User: The target is a damage-inducible protein from the PVC group, possibly just one domain of it.

Target sequence: MVVETSRFGKDLERQLRRGRDPRRFAAVMRLLVARQTLPAALRDHALTGPWSGCRDCHVEPDWILIYEVTPTELILHRTGTHSDLF

Starting minibinder: SKKEEEKKFEKEYKKLKKEVDEIEKEADYLLKNPATIEEIKKLLERIEEVKNEKVRGLSSDFPDNGKQVDLHAQLLFIRAKLRIKLKELEAAQ

In silico complex, binder last:
């Protein structure tokens, strides 16, 4: 099951106003749910510190998705540029 | 009874896919034409209802979670586009 935070919704609006292609985001979501080896281009990796337990992947080189996978959910936490998120 | 669960899931998915596609068509119309704040808010409420009550209620790993993800993603982007237009209309008041 996919869920998103309220902040993710605002983040996504910002990326769409910047002209980001939603099809690229949807393609990444399908890959994450499939639980397969992710393409190297996504630069998928675990986060530490405040985001411990979450992962970072790159929808585009400077379009990041911060997400979490539990046994039952894909949780969409944040999305945006590196400057937006860090 | 796994075969019966597959049939039930597929039937529910097909109904829900049709509803989400209809929502998308309504959203596309409102995005491409003059629309009122009330029309956009009403469709946004419908999107939240369908996403949170029906799409999340698709509870089967079989055939796979990809169909639920597709519907969820479709609604997320429709919602984001409508919220952008809503904010533009509200700013123009």
């Amino acid at each position: 099951m996919v869920v998103e935070t309220s902040r993710f919704g605002k983040d996504l609006e910002r990326q769409l106003r910047r002209g980001r292609d939603p099809r690229r985001f949807a393609a990444v979501m399908r890959l994450l749910v499939a639980r397969q080896t992710l393409p190297a281009a996504l630069r998928d990796h675990a986060l530490t510190g405040p985001w411990s337990g979450c992962r970072d992947c790159h929808v585009e080189p400077d379009w990041i998705l911060i997400y979490e996978v539990t046994p039952t959910e894909l949780i969409l936490h944040r999305t945006g540029t590196h400057s937006d998120l860090f | 009874s796994k075969k019966e669960e597959e049939k039930k899931f597929e039937k529910e998915y097909k109904k829900l896919k049709k509803e989400v596609d209809e929502i998308e068509k309504e959203a596309d119309y409102l995005l491409k034409n003059p629309a009122t704040i009330e029309e956009i808010k009403k469709l946004l409420e419908r999107i939240e209802e369908v996403k949170n009550e029906k799409v999340r209620g698709l509870s089967s790993d079989f055939p796979d979670n990809g169909k639920q993800v597709d519907l969820h993603a479709q609604l997320l982007f429709i919602r984001a586009k409508l919220r952008i237009k809503l904010k533009e209309l509200e700013a123009a008041q």

Expert: All structures and changes in binding here are predicted, not measured.

User: Does the A80V mutant outperform the starting design at binding?

Expert: No, it is predicted to underperform badly. On binder helix 3, A80 rests against the target's L12. Valine also reaches E13 and L16, but the binder's R83 stops packing against E13. The branched side chain probably crowds a spot where the helices sit close.

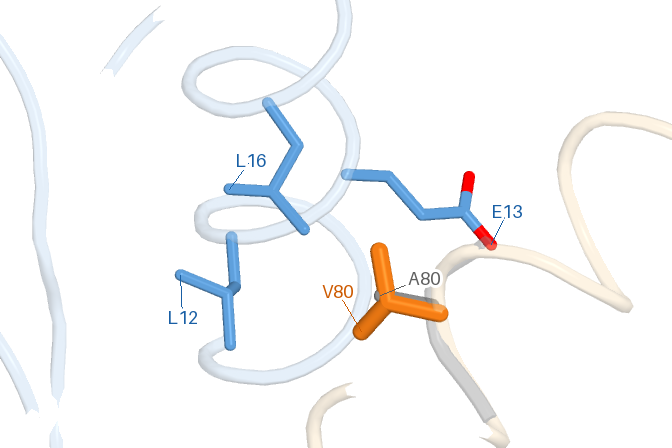
A80V beside target L12, E13 and L16, with the old side chain gray, the new one orange and target residues blue. These views use one predicted model apiece and draw its polar contacts as dashes; only those that persist from model to model count as bonds in the text.

User: After K67E, how well does the binder bind?

Expert: Probably better than before, so this becomes the working design. Neither residue makes steady target contact at this helix 3 position, so contacts don't explain the predicted gain.

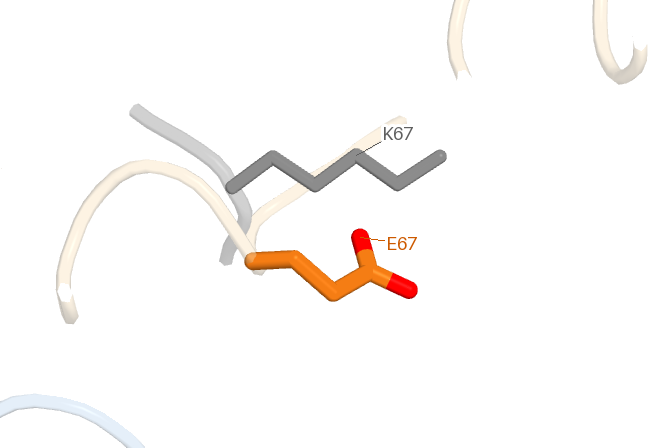
K67E, with no target residue near enough to draw.

User: D70K, A73Y and I84L together: good idea or bad idea for binding?

Expert: Bad idea; predicted binding drops sharply, and the mutant has no reliable placement. In the working design, D70 forms a salt bridge with target R30, A73 touches A26 and M29, and I84 meets E13 and R17. Lysine could repel R30 and tyrosine could be too large, but neither is tested alone.

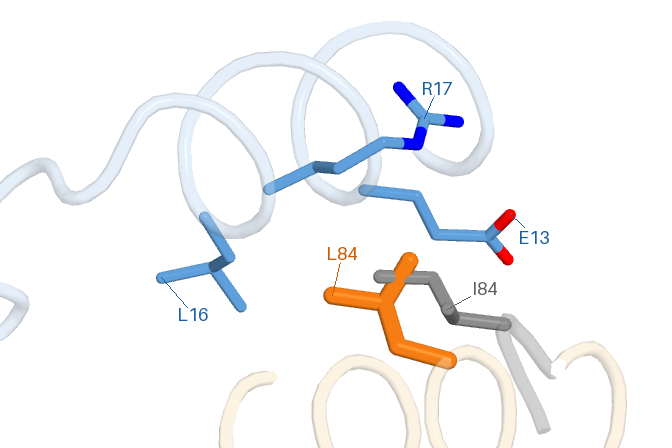
I84L near target E13, L16 and R17.

User: Does L76K with A80Q outperform the working design?

Expert: No, it is predicted to do far worse, again without a dependable binding arrangement. Binder L76 normally lies against target E4, and A80 against L12 and E13. Long polar side chains may be hard to bury here.

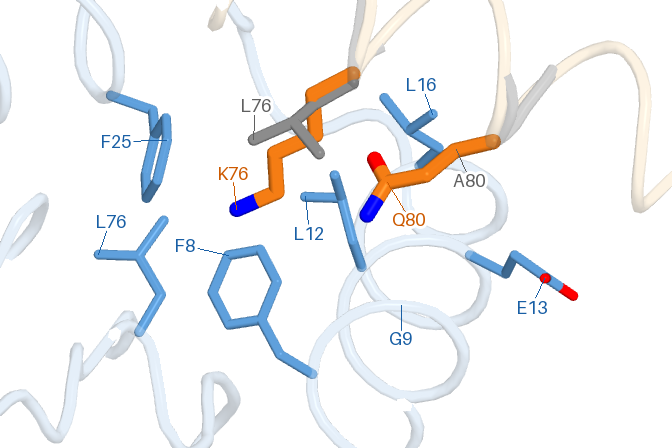
A80Q and L76K, laid onto the earlier design's pose, near target F8, L12, E13, L16 and F25.

User: After H72W, A73L and A80Y, how well does it bind?

Expert: Probably less well. W72 spreads from the target's V2 and E4 onto F25, M29 and L76, but gives up histidine's hydrogen bond to E4. L73 adds target F25, while Y80 leaves L12 and reaches L16 and R17. The binder's F77 also loses L12, suggesting that the combined bulk disturbs the fit.

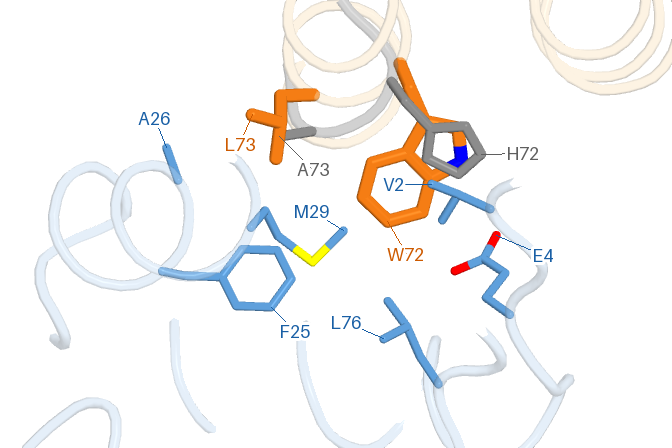
H72W and A73L among target V2, E4, F25, A26, M29 and L76.

User: V69M, D70W and H72K: good idea or bad?

Expert: Bad idea; predicted affinity falls steeply. M69 adds target V2 to valine's contacts with M29, R30 and V33, and K72 forms a salt bridge with E4. W70 covers target R23, A26, A27 and R30 but loses aspartate's salt bridge. That loss may matter, though the three effects can't be separated.

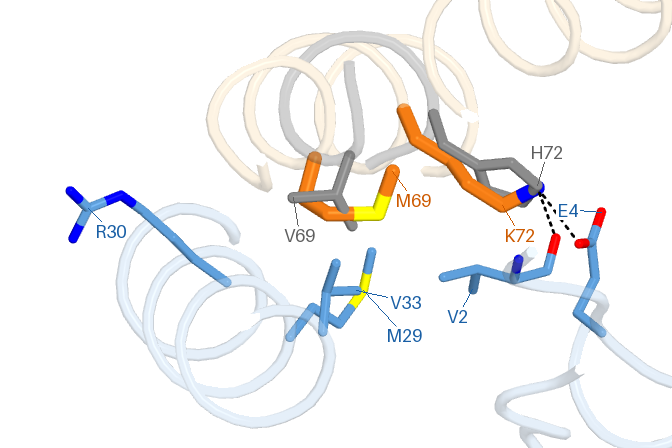
V69M and H72K near target V2, E4, M29, R30 and V33.

User: Does V69D outperform the working design?

Expert: No, it underperforms in the prediction. Aspartate hydrogen-bonds to the backbone of target M1 and V2 but leaves M29 and R30, and the binder's D70 loses its salt bridge. A charge seems a poor replacement for valine on this largely nonpolar patch.

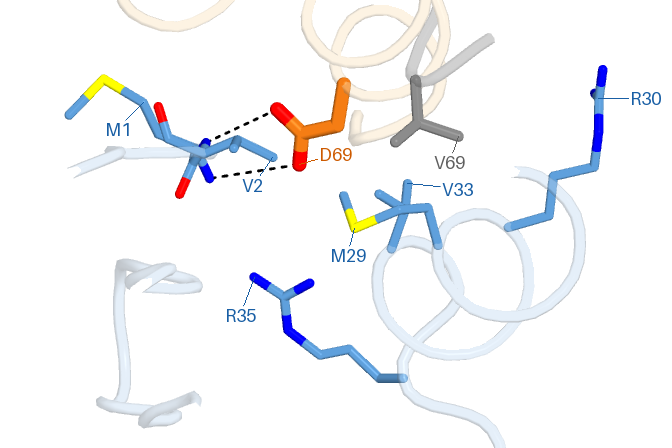
V69D near target M1, V2, M29, R30 and V33.

User: How well does it bind after E22Q?

Expert: Probably about as well as before, so the working design stays. This position on binder helix 1 has no lasting target contact, with or without its charge.

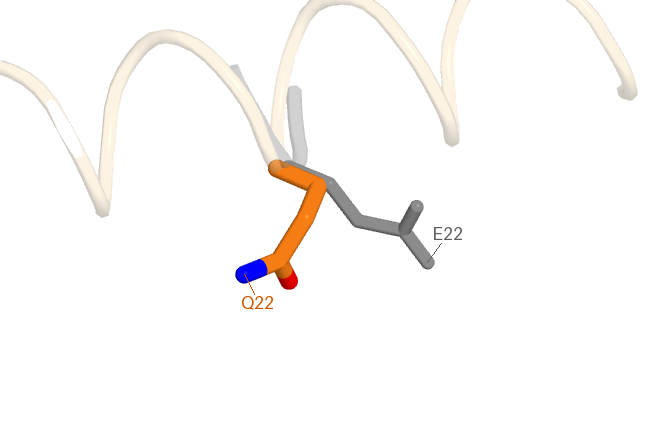
E22Q, with no target residue within drawing range.

User: Is G66H with A73I a good idea or a bad one?

Expert: Good idea; predicted affinity rises, and both substitutions join the working design. G66 only grazes target V33, whereas histidine lies against V33 and A34. I73 keeps alanine's contacts with A26 and M29 and adds F25. Both plausibly fill spare room along this target helix, so neither gets sole credit.

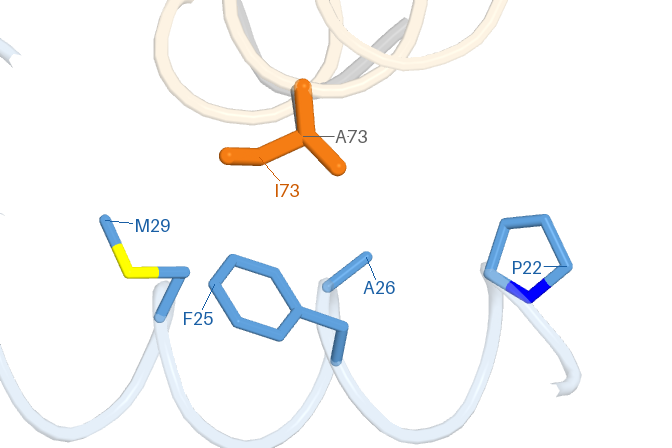
A73I against target P22, F25, A26 and M29.

User: Does the L76F, F77Y, K87G mutant outperform that?

Expert: No, its predicted binding is far weaker. F76 reaches beyond E4 to the target's V2, L12 and L76, while Y77 keeps phenylalanine's contacts with L12, L16, P22 and F25. G87 loses the salt bridge to target E13, and binder H72 loses its hydrogen bond to E4. Extra packing apparently fails to compensate.

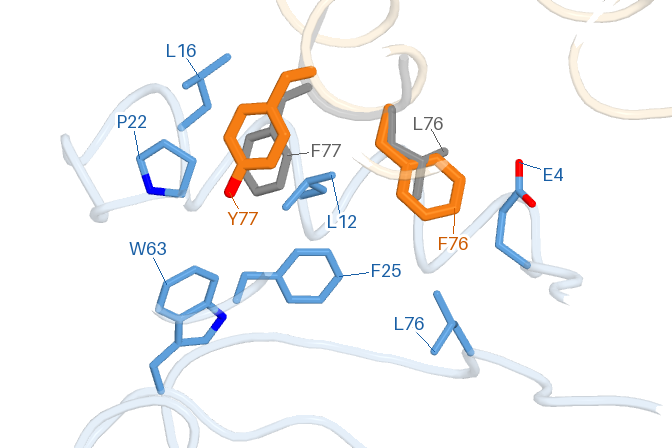
F77Y and L76F among target E4, L12, L16, P22, F25, W63 and L76.

User: After D64K and V69A, how well does it bind?

Expert: Probably less well. K64, in a binder loop, just brushes target V33, where aspartate had no steady contact. A69 keeps V33 but loses M29 and R30, and binder H66 slips off V33. Although binder F62 gains contacts, alanine may leave the patch underfilled.

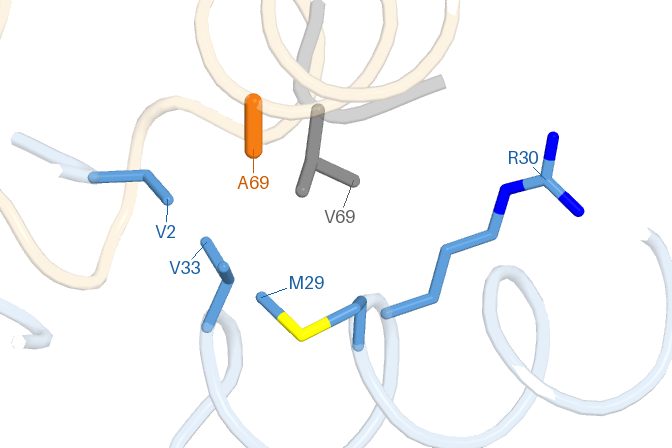
V69A near target V2, M29, R30 and V33.

User: R56Q: good idea or bad?

Expert: Neither, really. Predicted binding holds steady, and R56 stays. On binder helix 2, glutamine keeps the contact with target M1 and adds a hydrogen bond to V2's backbone, without evident benefit.

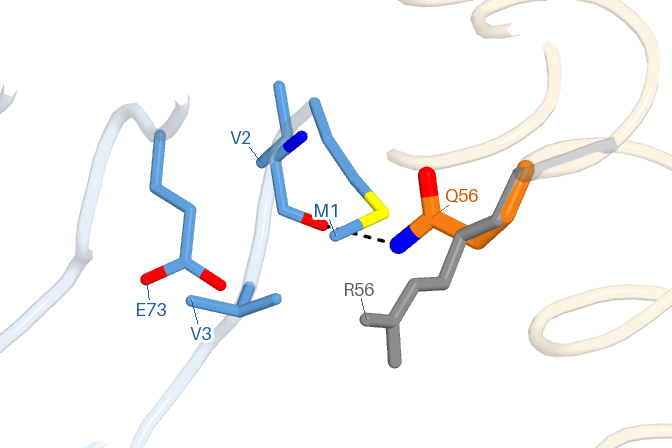
R56Q beside target M1, V2 and V3.

User: Does I84H outperform the working design?

Expert: No, it is expected to underperform. Isoleucine lies against target E13 and R17, while histidine keeps only R17. A nonpolar side chain probably suits the carbon stems of these charged residues better.

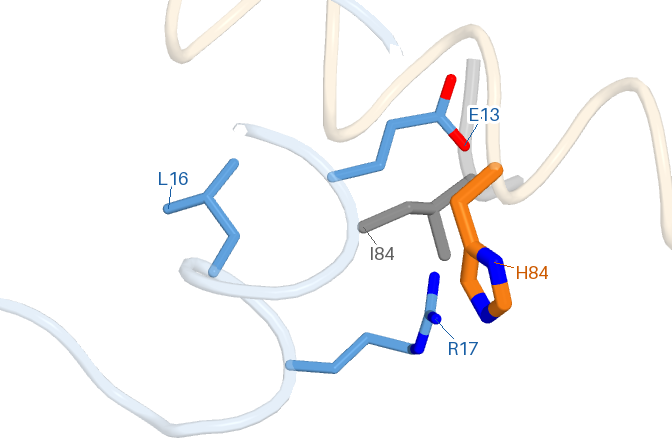
I84H near target E13, L16 and R17.

User: How well does it bind after S60A, F77H and R83M?

Expert: Probably less well. Position 60 makes no steady contact either way, and M83 touches target E13 as arginine does. H77 keeps L16 and P22 but loses L12 and F25. The smaller, more polar ring is a likely cause, though it isn't isolated.

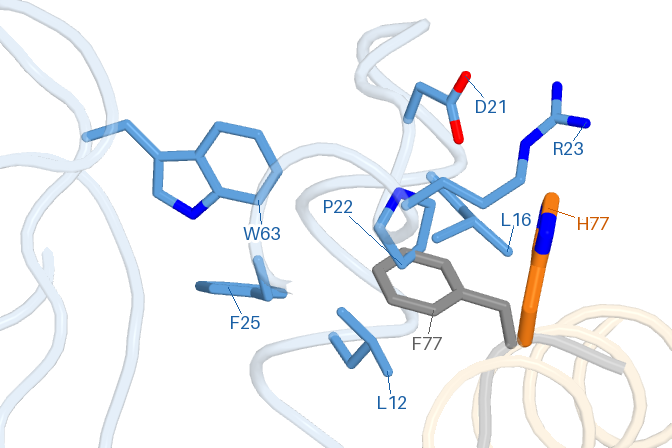
F77H near target L12, L16, P22, F25 and W63.

User: R83Y, I84V and K87M: good idea or bad?

Expert: Bad idea; modelled binding drops heavily. Y83 largely loses arginine's contact with target E13, V84 loses R17, and M87 cannot keep lysine's salt bridge to E13. Together they probably loosen this end of helix 3.

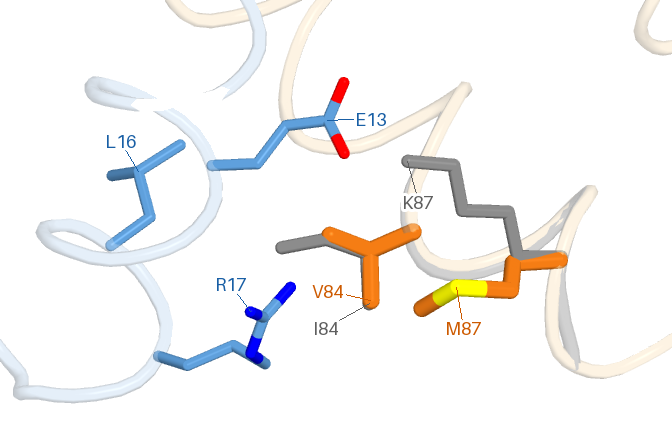
I84V and K87M near target E13, L16 and R17.

User: Does the K51V, I73V, K81A mutant outperform the working design?

Expert: Yes, it is predicted to, and all three carry forward. On helix 2, V51 gives up lysine's salt bridge to target E4, but binder R56 now pairs with E4 and hydrogen-bonds to V2's backbone. V73 keeps target F25, A26 and M29, and position 81 still only skims L16. Removing K51 may free E4 for R56, though no substitution is tested separately.

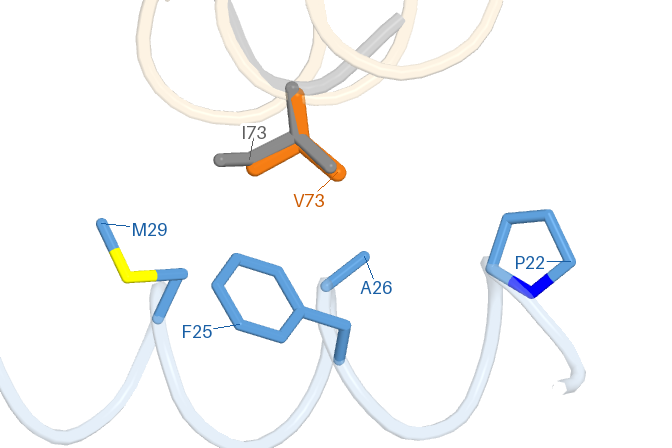
I73V against target P22, F25, A26 and M29.

User: After V69L and R83I, how well does it bind?

Expert: Probably much less well. L69 keeps target V33 but trades M29 and R30 for V2. I83 still touches E13, without arginine's positive charge. Either the altered shape or the lost charge could be responsible.

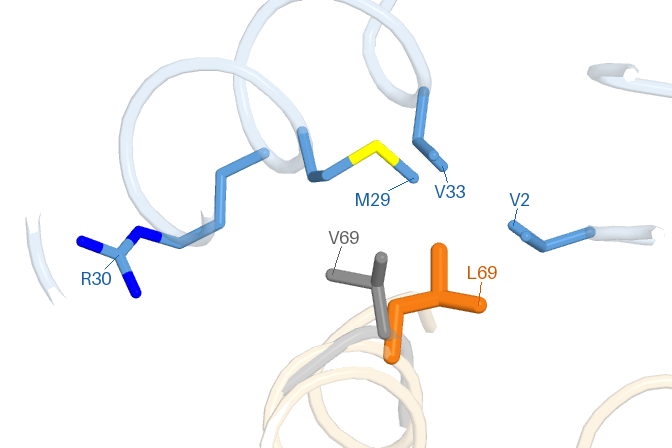
V69L near target V2, M29, R30 and V33.

User: R56Y, A80K and A81I: good idea or bad?

Expert: Bad idea; predicted binding falls sharply, with no trustworthy model of the complex. Tyrosine cannot replace R56's salt bridge to target E4, and I81 adds bulk near L16. K80 puts a long, charged side chain beside target L12, where even valine seems too large.

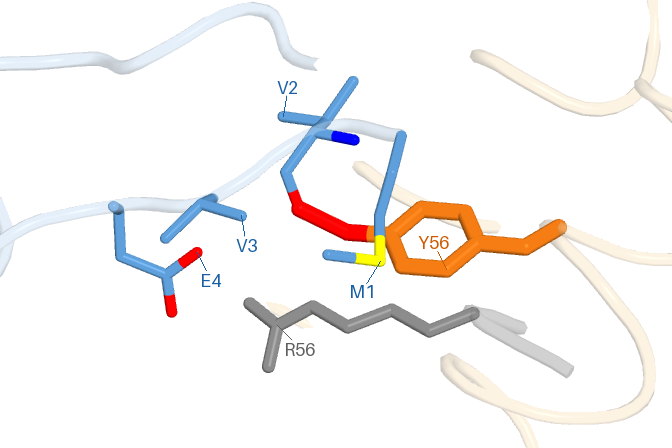
R56Y near target M1, V2, V3 and E4.

User: Does A81G outperform the working design?

Expert: No, they are predicted to perform alike, so A81 stays. Both residues make only glancing contact with target L16. Binder D70 stops packing against R30, at little apparent cost.

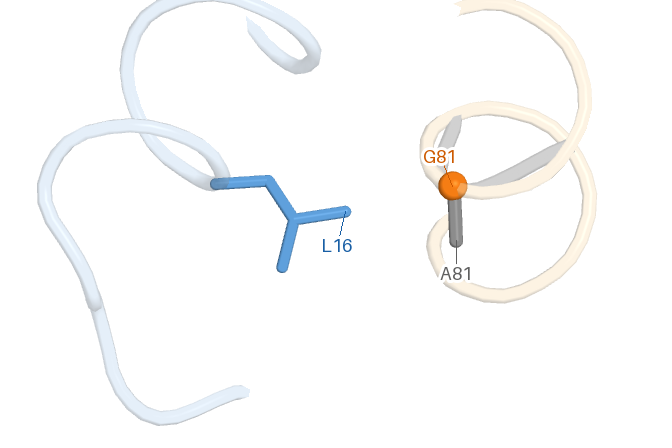
A81G beside target L16.

User: Which design is best overall?

Expert: The one carrying K51V, G66H, K67E, A73V and K81A. It is predicted to bind far better than the start, with a confidently modelled interface.

Final sequence: SKKEEEKKFEKEYKKLKKEVDEIEKEADYLLKNPATIEEIKKLLERIEEVVNEKVRGLSSDFPDNHEQVDLHVQLLFIRAALRIKLKELEAAQ

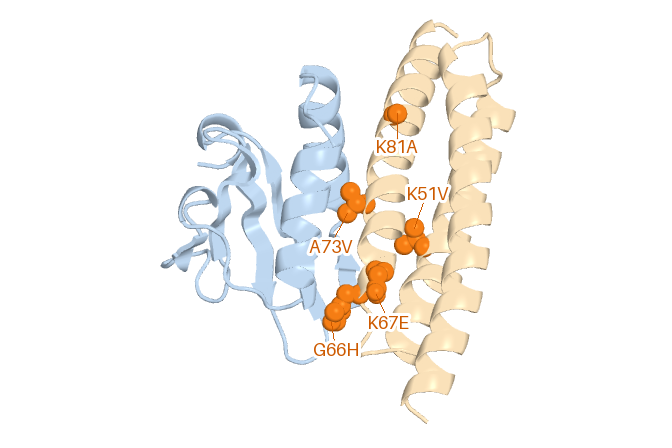
The final complex, with the target pale blue, the binder pale orange and side chains that differ from the start as orange spheres.

User: What does this target want from a binder?

Expert: The predictions favor a closely fitted helix 3 with a nonpolar center. Binder V69 covers target M29, R30 and V33, and valine or isoleucine at 73 meets F25, A26 and M29. F77 sits among target L12, L16, P22, F25 and W63. Position 80 appears to need something as small as alanine, and 84 prefers isoleucine to histidine.

Polar partners surround that center. Binder R56, H72 and R79 engage target E4, with binder L76 resting against it. D70 pairs with target R30, R83 and K87 meet E13, and H66 covers V33 and A34.

The predictions argue against enlarging 80, placing a charge at 69, or piling bulk into the center. Every mutant replacing V69, D70, H72, L76, F77, R83 or K87 fares worse, though mostly through combined substitutions, so individual requirements are less certain. Extra contacts alone don't ensure better predicted binding.